Side-chain replacements in a minibinder against a phage tail assembly chaperone-like protein

A site built largely from strands presents a mixed chemical problem: exposed hydrophobic side chains need covering, while the backbone groups and charged residues beside them need polar partners or water. The site examined here, on a phage tail assembly chaperone-like domain-containing protein from Pseudomonadota, was of this kind. All structures and changes in binding described here were computational predictions, not experimental observations.

Target sequence: MHIRLTNGNPEKYTVWQLRRDNPQTSFPAEISDSTLADYGVFPVTPTERPDVDPRTERLEEGTPILIDGQWTQQWWIVALTDDEIAARDEAQGDQIRAERTQRLSDTDWTQVDDAPLSNGQKAAWAAYRQALRDIPQQGGFPWDVVWPETP

Starting binder, 73 residues: GKLPKLSKKQVEEIYEQMEEAYESGNFQQVRNLFKSLANYFPKKRKEFYKVLRSKNPEKMLKFVEKVIDELPD

Predicted structure:
Amino acid sequence: MHIRLTNGNPEKYTVWQLRRDNPQTSFPAEISDSTLADYGVFPVTPTERPDVDPRTERLEEGTPILIDGQWTQQWWIVALTDDEIAARDEAQGDQIRAERTQRLSDTDWTQVDDAPLSNGQKAAWAAYRQALRDIPQQGGFPWDVVWPETP
Amino acid sequence: GKLPKLSKKQVEEIYEQMEEAYESGNFQQVRNLFKSLANYFPKKRKEFYKVLRSKNPEKMLKFVEKVIDELPD
């Protein structure tokens, strides 16, 4: 990952762009950092992506900055608007409901009359399935959901 | 992961970049540098964004000076 400085402004730039922008120049297959520097091109030290709150935040890659003599990748953590959070709450709720539907479908066999289950086992599966149906009423729905365990 | 903590010297280096951008009239770069700093100071993030919303690069510089003054040597 590289940047090119133009009047002190770092902009994303690639070695491929360098070759394209200088078609009359015979560059080696591997271009040294000192050669890149002649064109105002510098490598960017990568950084680990910071954690963000999946409900309230999104991540943007920011403009690299110079730290200890090295251009360093930056991350910008952006707070979502109330409308964006509401949309994420709705999308997360839809995802939880889809998973619930799958788990209910996977256990429909436990509720047919000739299932190979005792009456006690059928009751345990019915309780499991009721706990699944009740997930949207949990106080933590949709972001902190407690899934029932299968009997 | 968590962002690493910046030393006072590292914050001063970033402040110097902000000053150079300001003196060159590059106010977008001042804002970009300020925005990047905000994520290294999560306890001050609300204050950073209040200053960022002012769109006043001189306030951004002054705020970072205050942050630097509060850092251990």

In the starting model, the binder's first helix lay along target residues Ile65 to Asp68, the second crossed Thr63, Ile65 and Gln74 to Ile77, and the third reached Glu57 and Ile77. Each mutant was made from, and compared with, the best design so far, called the parent sequence.

Q17F scored far below the parent sequence. Gln17, in the binder's first helix, had rested against target Leu66 and hydrogen-bonded to its backbone. The mutant could not be placed reliably, perhaps because a phenyl ring cannot supply that bond.

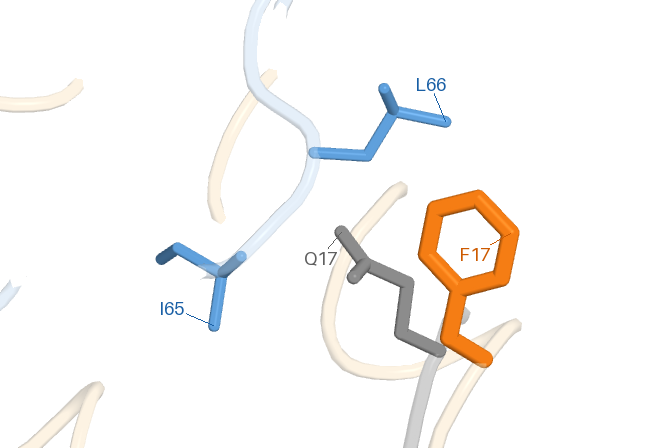
Q17F beside target Ile65 and Leu66, with the old side chain gray, the new one orange and target residues blue. Throughout, dashed lines are the polar contacts of just the one model drawn; the text goes by what most predictions agree on, which may be fewer bonds.

Q10R+Q17L+Q29R also scored far below the parent sequence. Binder Gln10 had contacted target Ile67 and hydrogen-bonded to Asp68, whereas binder Gln29 only grazed the surface. No dependable binding geometry emerged. Loss of the Gln17 amide was again a possible cause, but could not be separated from the two added arginines.

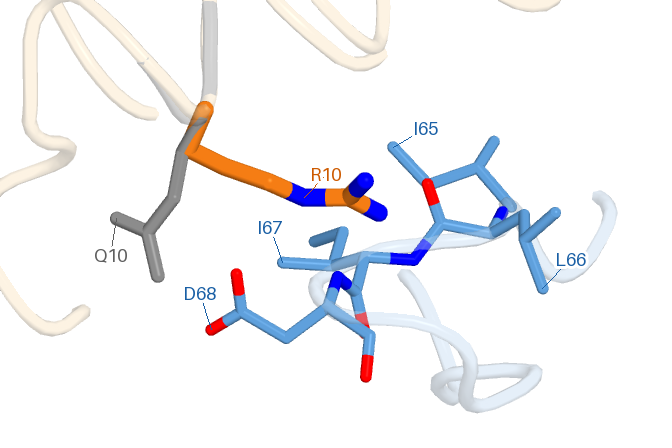
Q10R, overlaid on the parent pose, near target Ile67 and Asp68.

The mutant G1A+Q10A+E13M scored well below its parent. Binder Gly1 had made backbone hydrogen bonds with target Arg49 and Asp51, and binder Gln10 and Glu13 had both bonded to target Asp68. The alanines made only glancing contact, the methionine made none that persisted, and binder Gln17 lost target Leu66. New contacts from binder Lys2, Leu3 and Leu6 apparently did not compensate.

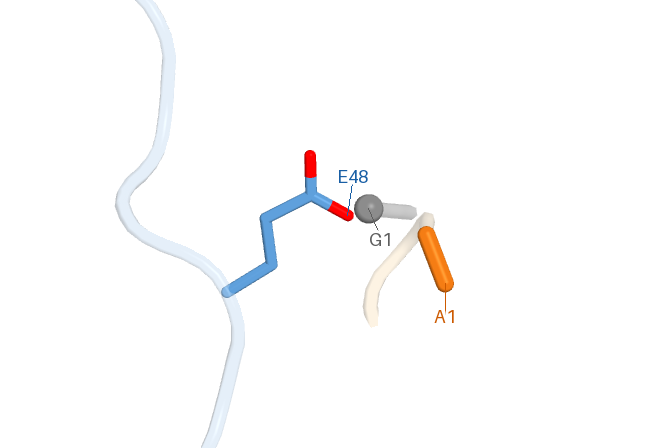
G1A near target Glu48, with the parent binder overlaid on the mutant pose.

With E13Q+N32L+L33K, the design scored far below the parent sequence. In the binder's second helix, Asn32 had hydrogen-bonded to target Thr63, and Leu33 had covered target Ile65. The mutant's position was uncertain, although putting a charged lysine against isoleucine was a plausible penalty.

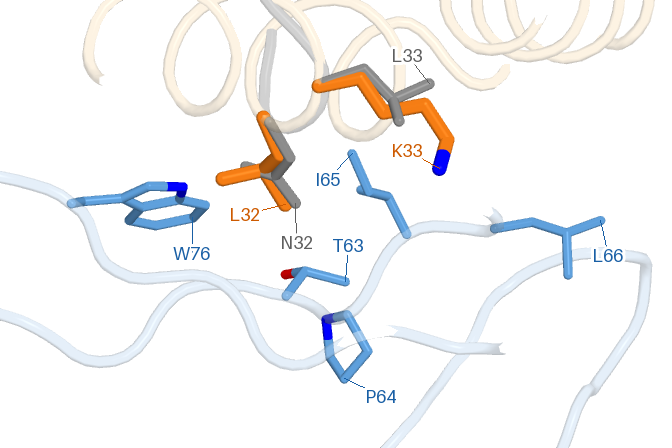
N32L and L33K, overlaid on the parent pose, near target Thr63, Ile65 and Trp76.

S36R alone scored far below the parent sequence. The binder's small Ser36 had fitted against target Gln74 and hydrogen-bonded to Trp76. Arginine was probably too long for this space, and the model found no convincing arrangement for the complex.

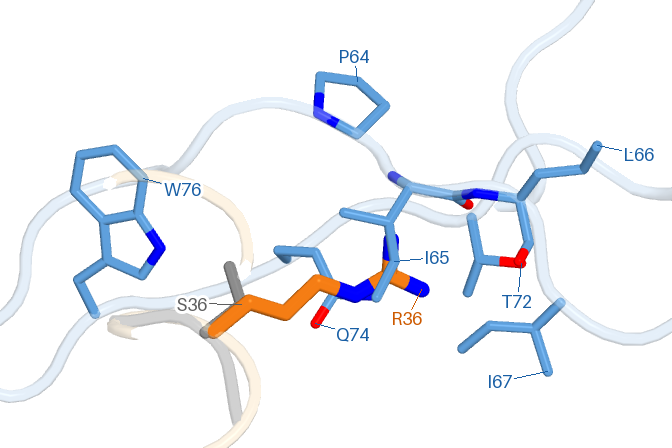
S36R, overlaid on the parent pose, among target Ile65, Gln74 and Trp76.

G1Y+L33A+S36N likewise scored far below its parent. It enlarged the binder's terminal glycine, shortened the side chain covering target Ile65 and replaced the hydroxyl beside target Trp76 with a bulkier amide. Any of these could have mattered, and the predicted complex was too uncertain to distinguish them.

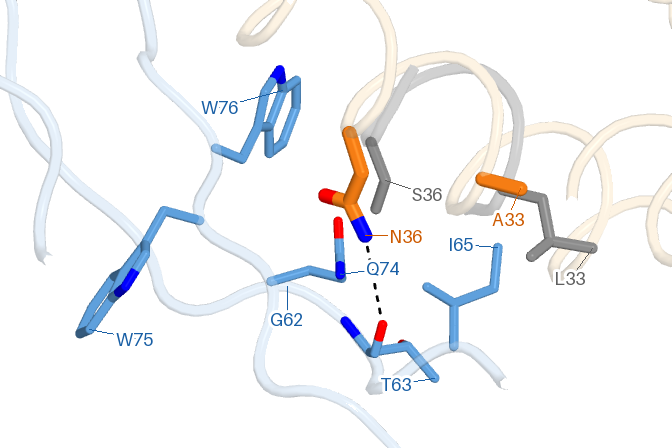
S36N and L33A near target Ile65, Gln74 and Trp76.

L33I scored above the parent sequence and was carried forward. Isoleucine lay against target Ile65 as leucine had, while binder Asn39 lost its packing against target Ile77. These contacts did not explain the gain, though the β-branched shape may have fitted the hydrophobic surface more closely.

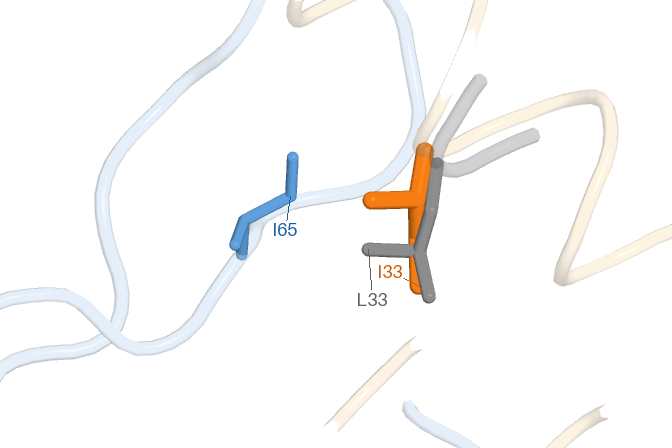
L33I against target Ile65.

On this new background, K35H scored far below the parent sequence. Both lysine and histidine at binder position 35 leaned on target Trp76, so the contacts offered no explanation. The replacement did exchange a flexible cation for a shorter, mostly neutral ring.

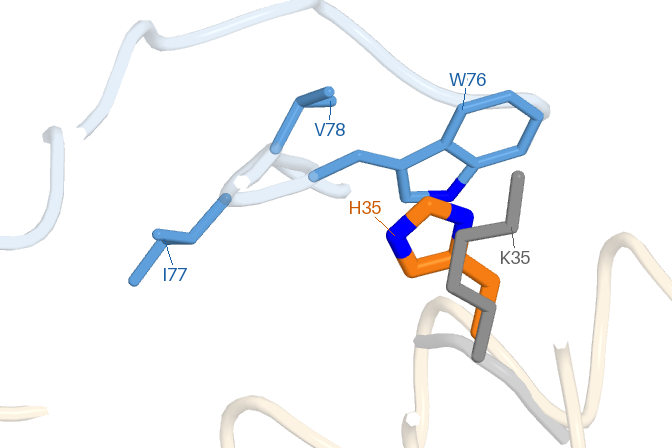
K35H beside target Trp76, Ile77 and Val78.

Q17M scored far below its parent. Methionine is close to glutamine in size but cannot reproduce its hydrogen bond to the backbone of target Leu66, and the mutant had no reliable placement. Together with Q17F, this suggested that the amide itself mattered.

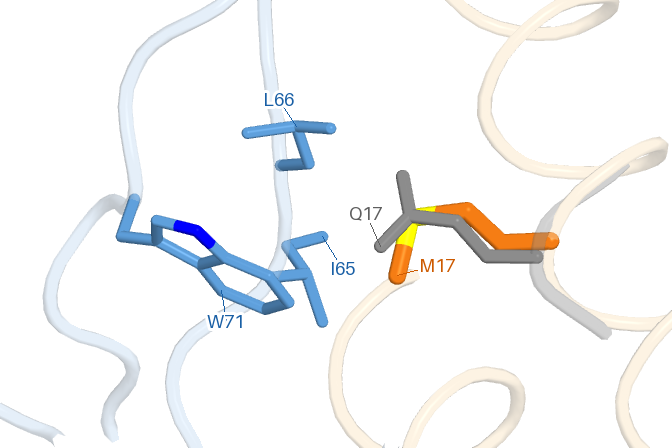
Q17M near target Ile65, Leu66 and Trp71.

The combination E13D+Q17M+N32F also scored far below the parent sequence. It shortened the side chain that reached the backbone of target Asp68 and introduced a large ring beside target Trp76. The binding mode was unresolved, as it had been with Q17M alone, so little could be inferred about the other replacements.

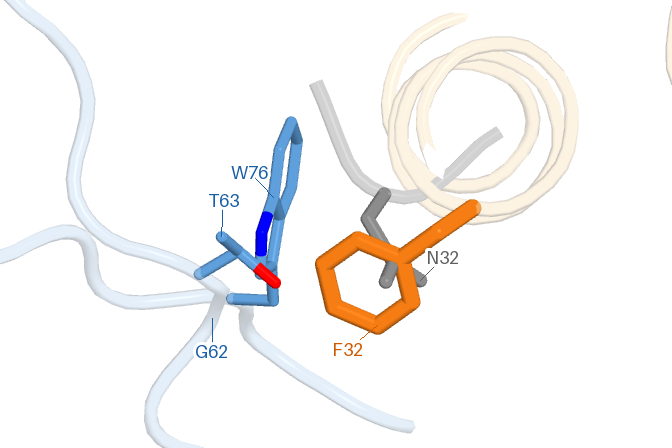
N32F near target Gly62, Thr63 and Trp76.

F27Y scored about level with the parent sequence and was not kept. Neither ring at binder position 27 made lasting contact with the target, which probably explained why the added hydroxyl was tolerated. Binder Asn39 regained contact with target Ile77 without evident benefit.

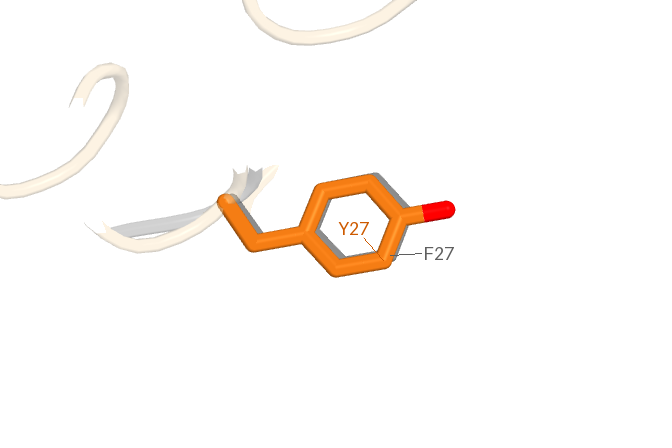
F27Y, with no target residue near enough to be drawn.

N32I+R45L+Y49S scored well below the parent sequence. Binder Tyr49 had hydrogen-bonded to the backbone of target Ile77, whereas the short serine made no stable contact. Leu45 removed a positive charge near target Glu57, and binder residue 32 shifted from target Trp76 to Thr63. Binder Ile33 also lost target Ile65, leaving several possible causes.

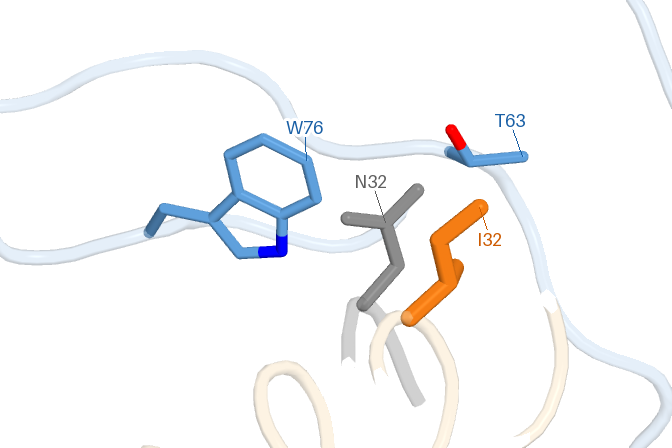
N32I near target Thr63 and Trp76.

N32D+K35H+D73N scored above the parent sequence and replaced it. Binder Asp32 stayed against target Trp76 and added a hydrogen bond to it through its own backbone. Binder His35 also contacted Trp76 and now bonded to the backbone of target Ile77, while binder residue 73 remained off the interface. K35H alone had lacked this bond and fared poorly, so its effect evidently depended on the accompanying replacements. Asp32, about one helical turn away, may have oriented the ring.

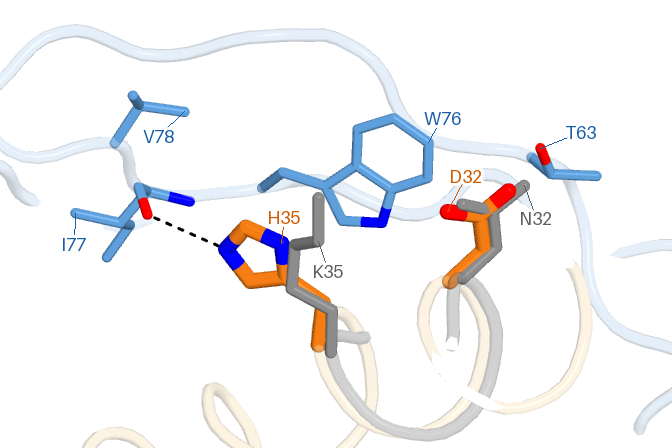
N32D and K35H beside target Thr63, Trp76, Ile77 and Val78.

Q29M+N39A+Y49R scored above that design and became the parent sequence. Binder Met29 settled against target Thr63, where glutamine had made only marginal contacts nearby. Binder Ala39 gave up a hydrogen bond to the backbone of target Trp75 but packed against Ile77. Binder Arg49 traded the tyrosine's hydrogen bond for a salt bridge with target Glu57 and contact with Ala79. The binder's N-terminus also gained contacts with target Pro50 and Asp51, although its Ile14 left target Ile65. Added packing and charge pairing plausibly outweighed the losses, but no single replacement could be credited.

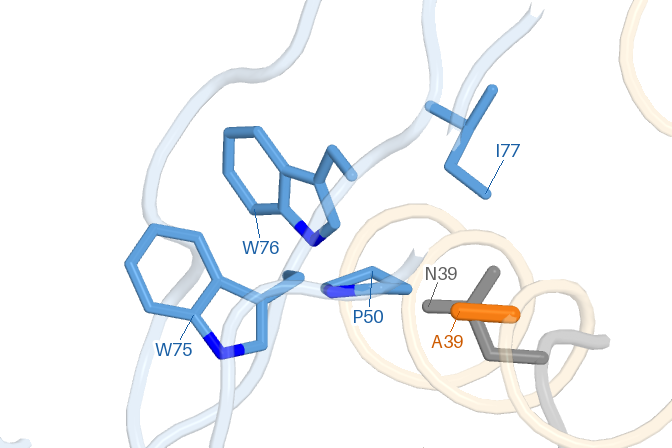
N39A near target Pro50, Trp75, Trp76 and Ile77.

D32N+H35R+Y40K scored far below the new parent. Binder Asn32 preserved the aspartate's contacts, but Arg35 lost the bond to the backbone of target Ile77. Binder Lys40 still hydrogen-bonded to target Gln74, without the packing that tyrosine had provided. These losses, along with weakened hydrogen bonding at binder Gly1, may all have contributed.

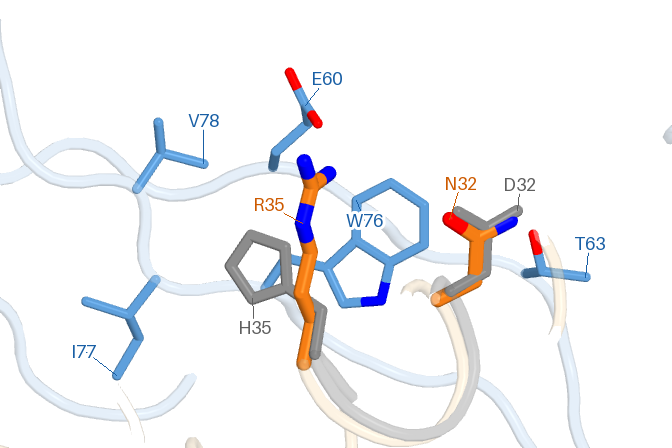
H35R and D32N near target Glu60, Thr63, Trp76 and Ile77.

The mutant E13Y+I33L+A39L scored well below the parent sequence. Binder Leu39 reached target Pro50 and Trp75 as well as Ile77, but the binder's N-terminus lost hydrogen bonds to target Glu48 and Asp51, possibly through crowding. Binder Tyr13 exchanged the bond to target Asp68 for contact with Leu66, and the earlier gain at position 33 was reversed.

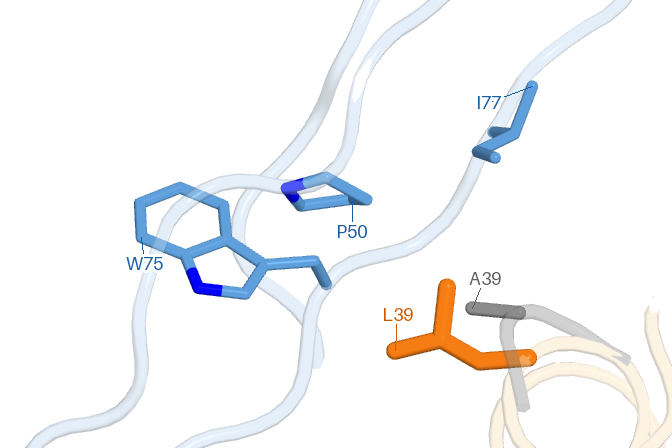
A39L among target Pro50, Trp75 and Ile77.

With E13K+D32N+A39N, the design again scored far below its parent. Binder Lys13 removed the like-charge pairing with target Asp68, but also the hydrogen bond to its backbone. The asparagines bonded to target Thr63 and Trp75, while the binder's N-terminus lost contacts with target Pro50 and Asp51. Both mutants that altered Glu13 and enlarged Ala39 had thus loosened the terminus, though neither isolated the cause.

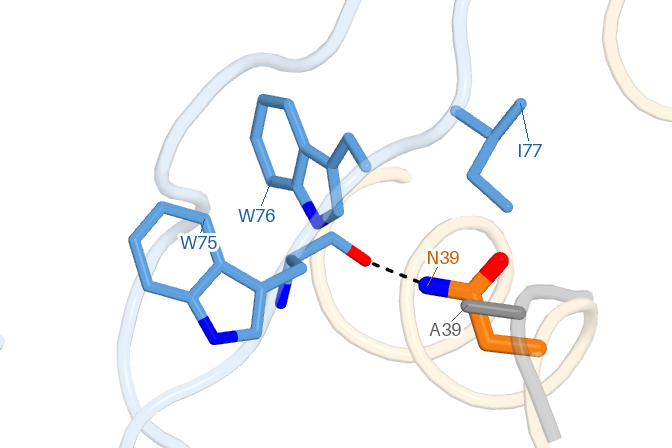
A39N beside target Trp75, Trp76 and Ile77.

H35F scored roughly even with the parent sequence, which was retained. Phenylalanine lost the hydrogen bond to the backbone of target Ile77 but spread across Trp76, Ile77 and Val78. Broader nonpolar contact appeared to offset the missing bond.

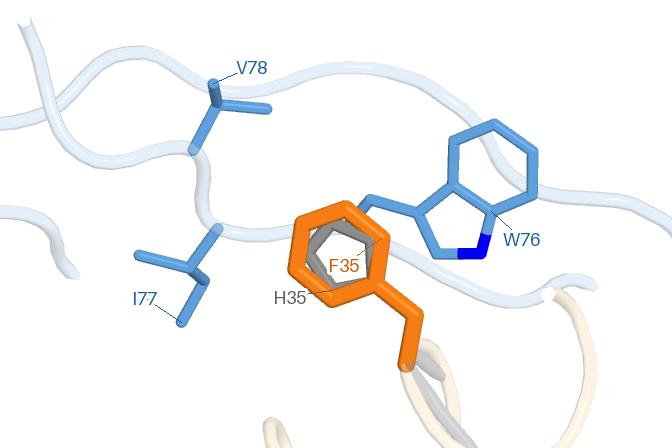
H35F against target Trp76, Ile77 and Val78.

N26S+D32V+S36T scored far below the parent sequence. Binder Asn26 had hydrogen-bonded to target Asn9, and binder Asp32 and Ser36 had both engaged target Trp76. Two β-branched residues may have strained the helix or crowded the tryptophan, but no trustworthy complex was available to confirm this.

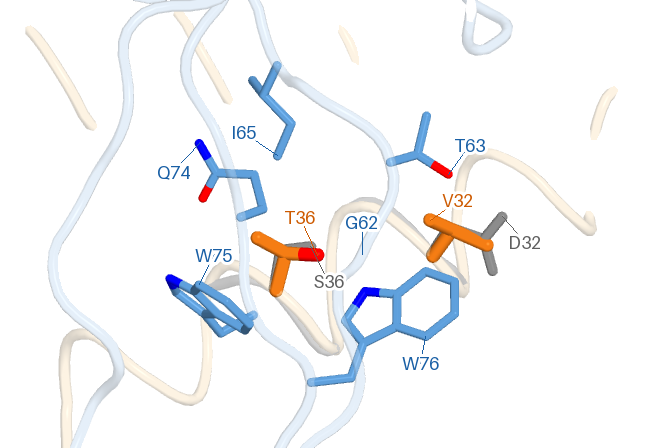
S36T and D32V, overlaid on the parent pose, near target Thr63, Gln74 and Trp76.

The best design was therefore Q29M+N32D+L33I+K35H+N39A+Y49R+D73N. It scored far above the starting binder, and its interface was predicted with confidence.

Final sequence: GKLPKLSKKQVEEIYEQMEEAYESGNFQMVRDIFHSLAAYFPKKRKEFRKVLRSKNPEKMLKFVEKVIDELPN

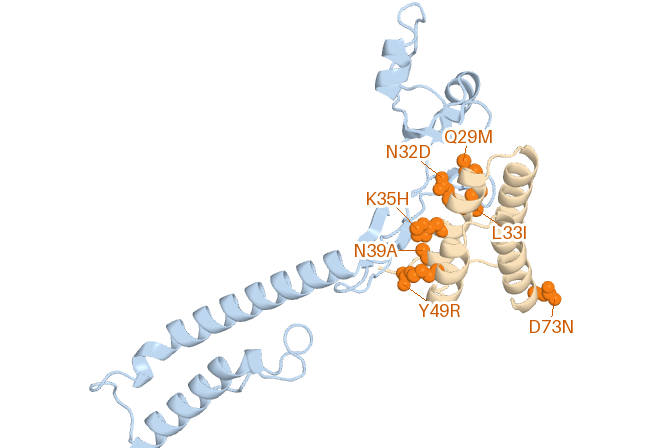
The final complex, with the target pale blue, the binder pale orange and side chains that differ from the start as orange spheres.

Overall, the predictions favored a second helix fitted closely over target Ile65 and Gln74 to Ile77. On the binder, this meant isoleucine at 33, a small serine at 36 and, alongside Asp32, a histidine or phenylalanine ring at 35, with Tyr40 against target Gln74. Binder Met29, Ala39 and Arg49 were favored as a group, supplying nonpolar contact and a positive partner for target Glu57. Polar anchors flanked this core, most clearly binder Gln17 on the backbone of target Leu66, and less certainly binder Gln10 and Glu13 at target Asp68 and the N-terminal glycine at target Arg49 and Asp51. The predictions disfavored hydrophobic replacements for Gln17, larger residues at 36 and histidine at 35 introduced alone. On evidence from combined replacements only, they also disfavored a charged or very small residue at 33, and enlarging Ala39 while replacing Glu13.